# Substitutions in a nanobody against a DUF695 domain

An acidic surface poses a chemical problem for a binder: its carboxylates are well hydrated, and covering the nonpolar groups between them risks displacing that water without compensation. The target here, a DUF695 domain-containing protein from Bacteroidota, presents such a site, largely on helices. All structures and binding outcomes below are predictions, with no experimental measurements behind them.

Target sequence: MEELYVNREIRETLIDLAVENKTITFSRLNTGSDTGYNFQIPSDRDEFYEDLEAISLSEVKNGRPPLSSLVVYKGGSSSKPILEGFYDMCEELYDLSPETTKPNSKFLKSLQLKCHEYWKITDNFREFGPKNR

Starting nanobody: QVQLVESGGGLVQPGGSLRLSCVDSRSIINRFNLNWYRQAPGKERELVAALTVTGKINYADSVKGRFTISRDNAKNTVYLQMRDLKPEDTAVYYCNLYSLLRRKPGPWGQGTQVTVSS

Modelled complex:
Amino acid sequence: MEELYVNREIRETLIDLAVENKTITFSRLNTGSDTGYNFQIPSDRDEFYEDLEAISLSEVKNGRPPLSSLVVYKGGSSSKPILEGFYDMCEELYDLSPETTKPNSKFLKSLQLKCHEYWKITDNFREFGPKNR
Amino acid sequence: QVQLVESGGGLVQPGGSLRLSCVDSRSIINRFNLNWYRQAPGKERELVAALTVTGKINYADSVKGRFTISRDNAKNTVYLQMRDLKPEDTAVYYCNLYSLLRRKPGPWGQGTQVTVSS
């Protein structure tokens, strides 16, 4: 059956950031992944959101932490994930209580930490990460 | 051009069966929550069946035990199997591919008419 198509450049950028204990803003991720999207064009922003959606859903469906948790708003203090349905996905895939569908900075930060821990494990990186590293 | 197409409706006697299909040529259905709605004349559109991205299923009380939602990822198709149809099931049936992570419904098709009459 068909697998979810994912933008490899965005995914690999997020994995590299996970290894480095870093987060990234939405616009810097776009620039740093060399997507060519122009965020002054609304349809390009929508396509970038769709790319990030596909990546996050693919990771969680395969038992890996959601890479979109590493994408933050400018200022770094946001308790709000970039994807509006991020907590809905977590409730669905992790069978979480309704309290986890509310904005919760502790929950979001815990998923960021899981990304950092997962991708620093050499076997995980070798098996599921960028192949030319 | 995105076009969601429902099909399989028709005229059927009470107690009969129909299988509705839904295809969207531009969407890969396995990344969406899959919903069937119906709208009878003069009434608001109501949800009748839902199938989530992880395979969880919910039905409206009025159709439980008679309707079955399913998907075939190889054919990229959503189905609604309707059995033991009743006159109150008469409606236009719509499917919708809902993006969970963006909290965004897809565009609506024209639907498919189901008429249950003797």

Numbering is sequential along each chain and follows no antibody scheme. Initially, the nanobody's CDR1 lies near target Leu4, Glu53 and Lys61, CDR2 meets Glu92, and CDR3 spans the helices bearing Glu53 and Asp88. Each variant alters the baseline, the best nanobody so far.

## Arg31Tyr

In CDR1, Arg31 touches target Leu4 and forms a salt bridge with Glu53. The variant is predicted to bind about as tightly as the baseline, which stays. The pose shifts, and tyrosine hydrogen-bonds to the target's Glu2 backbone while contacting Leu4, Leu57, Ser58 and Lys61. These gains may offset the salt bridges lost here and at binder Lys56.

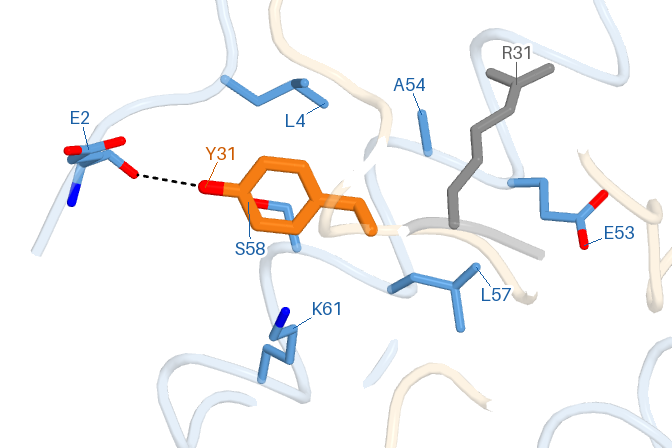
Arg31Tyr is shown with the old side chain gray, the new one orange, and target residues, including Leu4, Glu53 and Leu57, blue. These views use one predicted model apiece and draw its polar contacts as dashes; the text counts only contacts that most of the models share.

## Ser99Arg

Ser99 in CDR3 hydrogen-bonds to target Glu53. With arginine, the nanobody is predicted to bind more weakly, so serine stays. Arg99 pairs with target Glu50 while binder Arg102 loses that partner, suggesting that the added charge merely displaces an existing salt bridge and sacrifices the hydrogen bond.

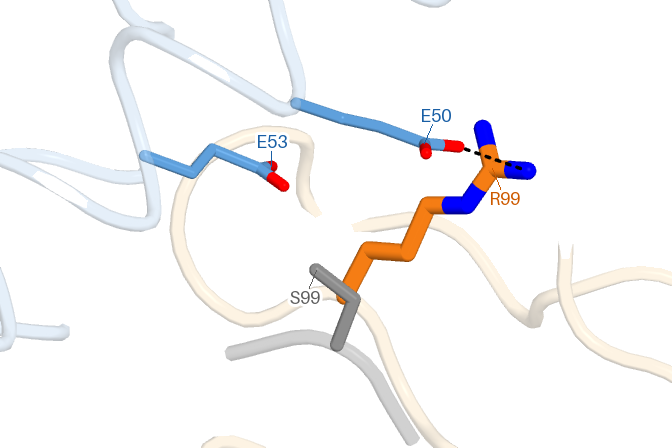
Ser99Arg appears with target Glu50 and Glu53.

## Asn30Asp, Phe32Leu and Gly55Asp

Asn30 in CDR1 makes a backbone hydrogen bond to target Lys61, whereas nearby Phe32 and CDR2's Gly55 lack steady contacts. This variant is predicted to bind more tightly and becomes the baseline. Asp30 meets target Leu4, Leu32 meets Glu50, and Asp55 remains unengaged. Binder Arg31 gains a hydrogen bond to the target's Tyr5 backbone. CDR1 may sit better, but no single substitution can be credited.

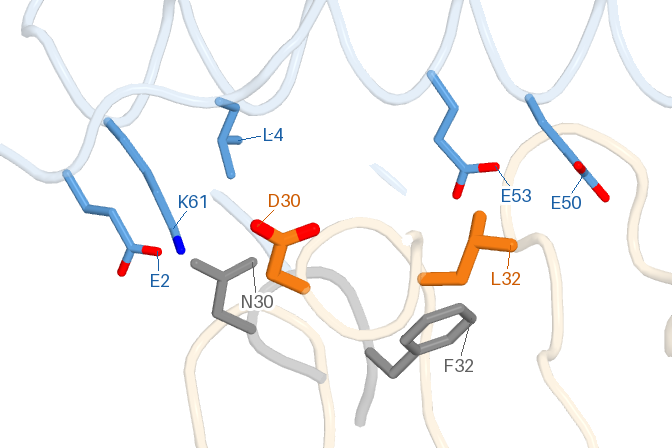
Asn30Asp and Phe32Leu are drawn with target Leu4, Glu50 and Lys61.

## Arg103Gly

Arg103 in CDR3 rests against target Glu84 and Gly85, forming salt bridges with Glu84 and Asp88. Predicted binding is essentially unchanged, and the baseline keeps arginine. Glycine makes no lasting contact, so those bridges apparently contribute little net benefit in this background.

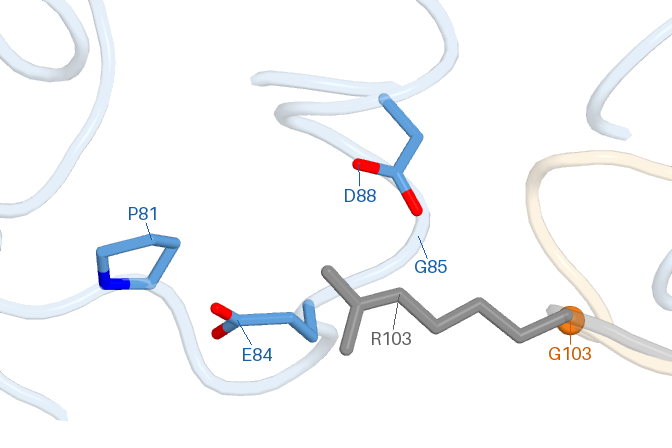
Arg103Gly appears with target Pro81, Glu84, Gly85 and Asp88.

## Leu32Phe and Asn33Phe

Leu32 touches target Glu50, while its CDR1 neighbour Asn33 has no steady partner. The pair is predicted to bind far more weakly and is dropped. Phe32 loses the contact, Phe33 reaches target Glu92, and binder Leu100 loses its backbone hydrogen bond to Glu53. Two bulky rings may disturb the seating of the adjacent loops.

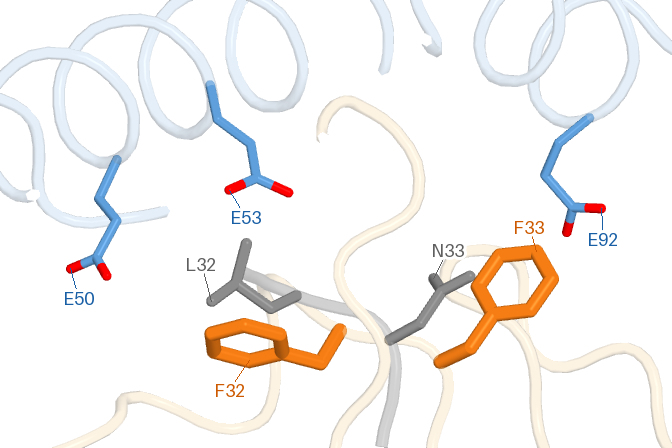
Leu32Phe and Asn33Phe are shown with target Glu50, Glu53 and Glu92.

## Asp30Asn, Asn58Thr and Arg102Leu

Asp30 contacts target Leu4, and Asn58 in CDR2 is unengaged. Arg102 in CDR3 lies against target Asp46 and Tyr49, pairing with Asp46 and Glu50. The variant is predicted to bind about equally well and is not adopted. Asn30 only grazes the target, Thr58 stays unengaged, and Leu102 still touches Asp46 and Tyr49. Binder Lys104 now pairs with Asp46, perhaps compensating for the arginine.

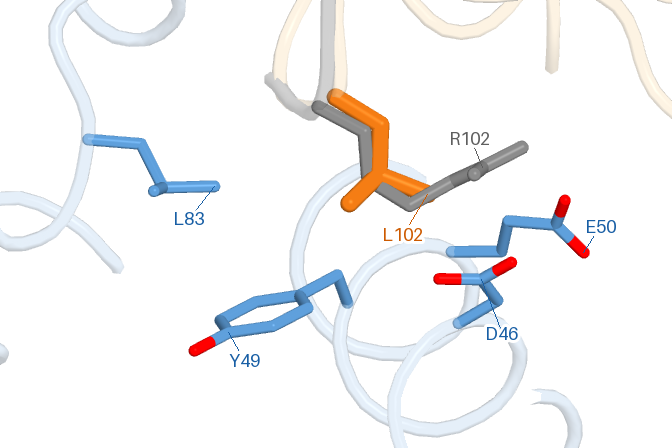
Arg102Leu is drawn with target Asp46, Tyr49, Glu50 and Leu83.

## Arg102Met

Here Arg102, with its salt bridges to target Asp46 and Glu50, is replaced alone. Tighter binding is predicted, and methionine joins the baseline. It lies along target Asp46, Tyr49 and Glu50, while binder Lys104 again takes over Asp46. A flexible, neutral chain plausibly covers this patch at a lower desolvation cost than arginine.

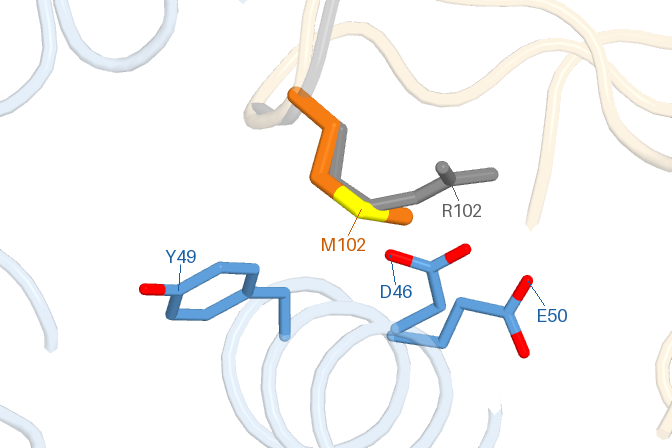
Arg102Met appears with target Asp46, Tyr49 and Glu50.

## Thr52Tyr

Thr52 in CDR2 touches and hydrogen-bonds to target Glu92. The tyrosine variant is predicted to bind more weakly and is set aside. The ring still contacts Glu92, but the hydrogen bonds from binder positions 52 and 54 disappear, although Asn33 gains one. Tyrosine is probably too long to position its hydroxyl as threonine does.

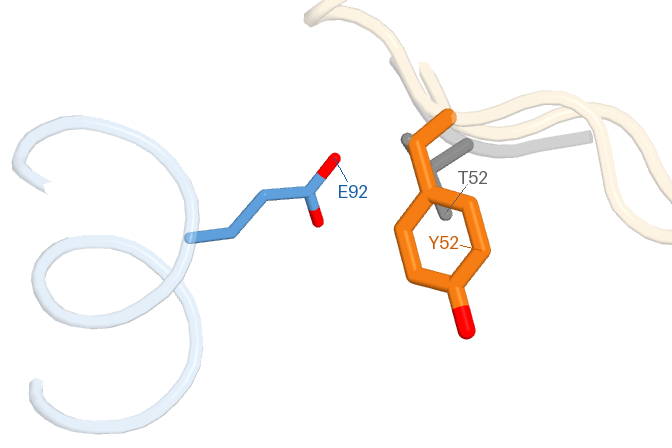
Thr52Tyr is shown beside target Glu92.

## Asp30Ile and Lys104Asn

Asp30 meets target Leu4, and Lys104 in CDR3 pairs with target Asp46. Predicted binding weakens, so neither substitution is kept. Ile30 only brushes Leu4 and Lys61, and Asn104 has no stable partner. Either loss could be responsible.

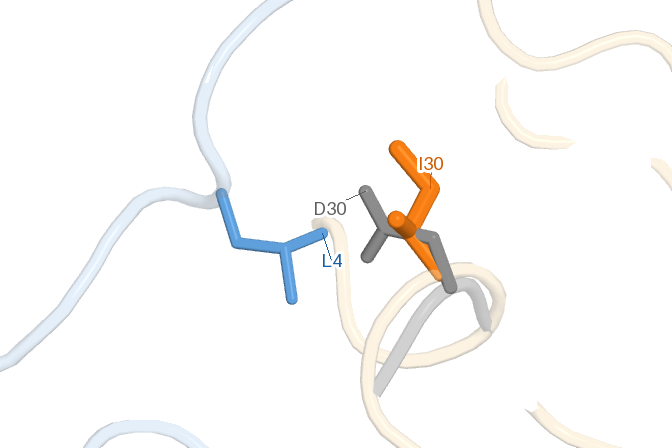
Asp30Ile appears beside target Leu4.

## Asp30Leu and Arg103Lys

Asp30 touches target Leu4, while Arg103 covers Gly85 and bridges to Glu84 and Asp88. This combination is predicted to bind more weakly, leaving the baseline in place. Leu30 makes only glancing contacts, and Lys103 retains target Gly85 and Asp88 but loses Glu84. The two effects cannot be separated.

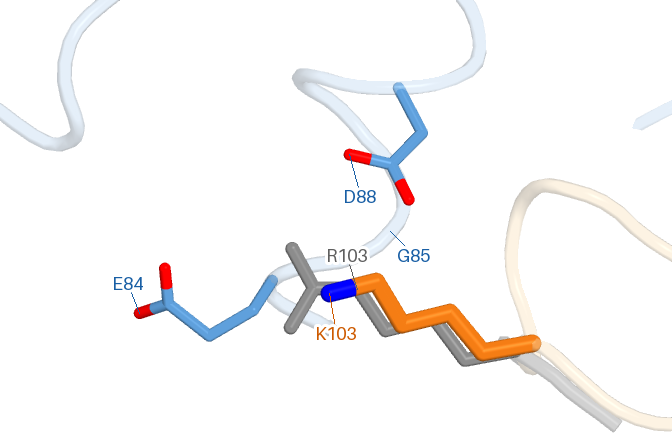
Arg103Lys is drawn with target Glu84, Gly85 and Asp88.

## Ile28Leu and Pro105Gly

Ile28 in CDR1 grazes target Glu50, and Pro105 in CDR3 has no steady contact. The variant is predicted to bind more tightly, and both substitutions are carried forward. Leu28 remains peripheral and Gly105 unengaged, while some contacts elsewhere lapse, including binder Arg103's bridge to Glu84. The contacts do not explain the gain, though altered loop flexibility might.

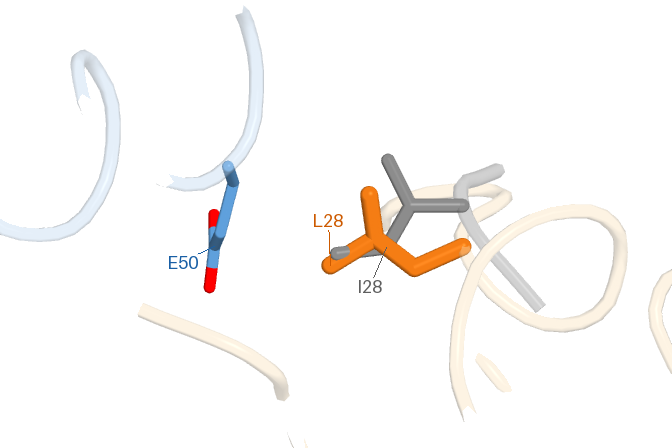
Ile28Leu is shown with target Glu50.

## Asp30Val

Asp30, still against target Leu4, now changes alone. With valine the nanobody is predicted to bind more weakly, so aspartate remains. Val30 makes no persistent contact, although other CDR1 residues gain some. Together with the asparagine, isoleucine and leucine variants, this suggests that the position suits a small polar residue.

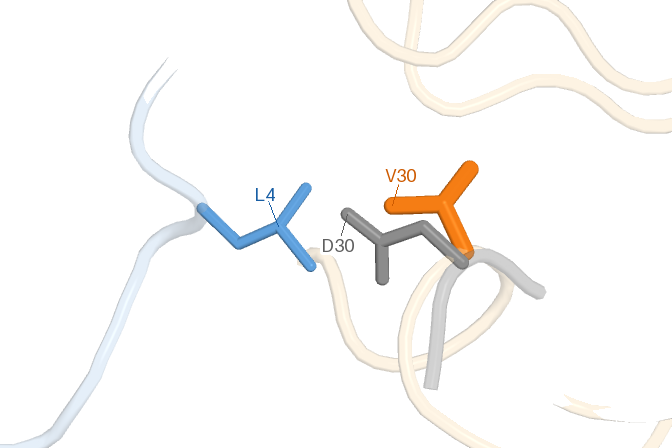
Asp30Val is drawn with target Leu4.

## Arg31Leu, Leu32Arg and Met102Phe

Arg31 hydrogen-bonds to the target's Tyr5 backbone and touches Ala54, Leu32 skims Glu53, and Met102 covers Asp46, Tyr49 and Glu50. Much weaker binding is predicted, and the baseline stands. Leu31 contacts target Leu4, Ala54 and Leu57, Arg32 pairs with Glu53, and Phe102 meets Tyr49, Glu53 and Leu83. Binder Val53 and Leu100 lose their backbone hydrogen bonds to the target. Crowding around Glu53 may outweigh the new salt bridge, but no substitution is isolated.

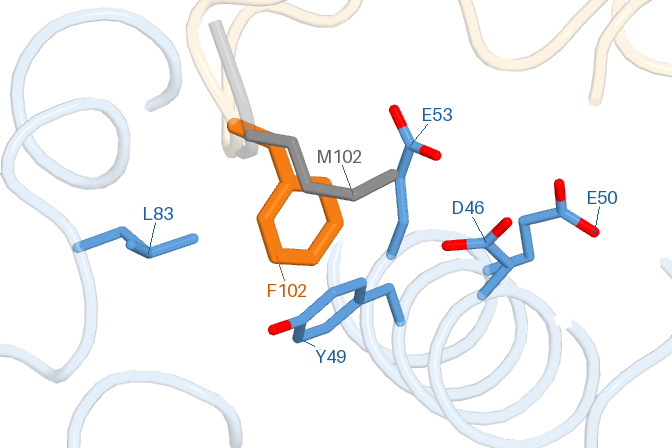
Met102Phe appears with target Asp46, Tyr49, Glu50, Glu53 and Leu83.

## Leu101Lys

Leu101 in CDR3 nestles among target Tyr49, Glu53, Leu83 and Phe86, its backbone hydrogen-bonding to Glu53. The lysine variant is predicted to bind far more weakly and is discarded. It cannot be placed reliably on the target, so its contacts are unknown. Burying a charge in this largely hydrophobic pocket is probably costly, despite the surrounding acids.

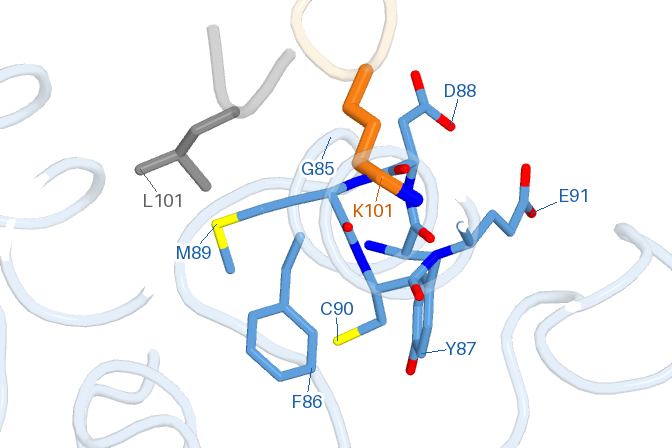
Leu101Lys is overlaid on the baseline pose, with target residues Gly85 through Glu91.

## Arg103Gly in the current baseline

Arg103 now rests on target Glu84 and Gly85 and bridges only to Asp88. This time the glycine variant is predicted to bind far more weakly, and arginine is retained. Gly103 again lacks steady contacts, which leaves the difference unexplained. With binder Arg102 gone and Gly105 present, the loop may be less able to spare a positive charge or accommodate another glycine.

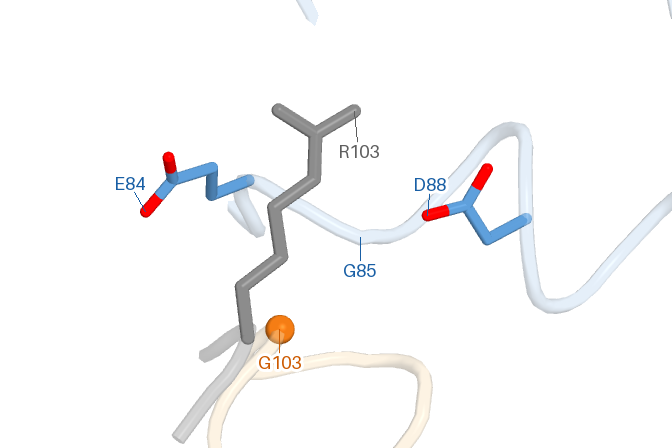
Arg103Gly is shown with target Glu84, Gly85 and Asp88.

## The resulting nanobody

The best design carries Ile28Leu, Asn30Asp, Phe32Leu, Gly55Asp, Arg102Met and Pro105Gly. It is predicted to bind far more tightly than the starting nanobody, through a confidently modelled interface.

Final sequence: QVQLVESGGGLVQPGGSLRLSCVDSRSLIDRLNLNWYRQAPGKERELVAALTVTDKINYADSVKGRFTISRDNAKNTVYLQMRDLKPEDTAVYYCNLYSLLMRKGGPWGQGTQVTVSS

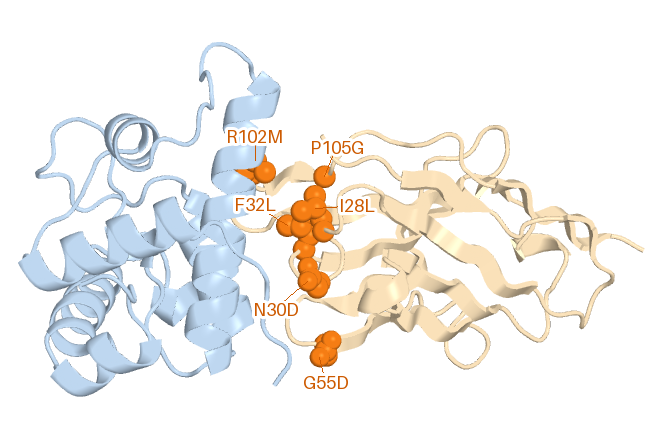
The final complex has the target pale blue and the binder pale orange, with side chains that differ from the start as orange spheres.

## What this target wants from a binder

The predictions favor a nonpolar CDR3 tip surrounded by well-placed polar groups. Binder Leu101 sits against target Tyr49, Leu83 and Phe86, Leu100 covers Met89, and flexible Met102 serves better than arginine. Short hydroxyl side chains suit the target's carboxylates, with Ser99 at Glu53 and both Thr52 and Thr54 at Glu92. Basic residues meet the surrounding acids: binder Arg103 pairs with Asp88, Lys104 with Asp46, and the untested Arg26 and Lys56 with others. In CDR1, the favored arrangement has a small polar residue at position 30 and Arg31 reaching the target backbone.

The predictions disfavor lysine at binder position 101, bulky replacements at 52 or 99, aliphatic residues at 30, and combinations that break Leu100's backbone hydrogen bond to target Glu53. A new salt bridge need not help on this acidic surface, and a residue that seems dispensable in one background, such as Arg103, can become important after other substitutions.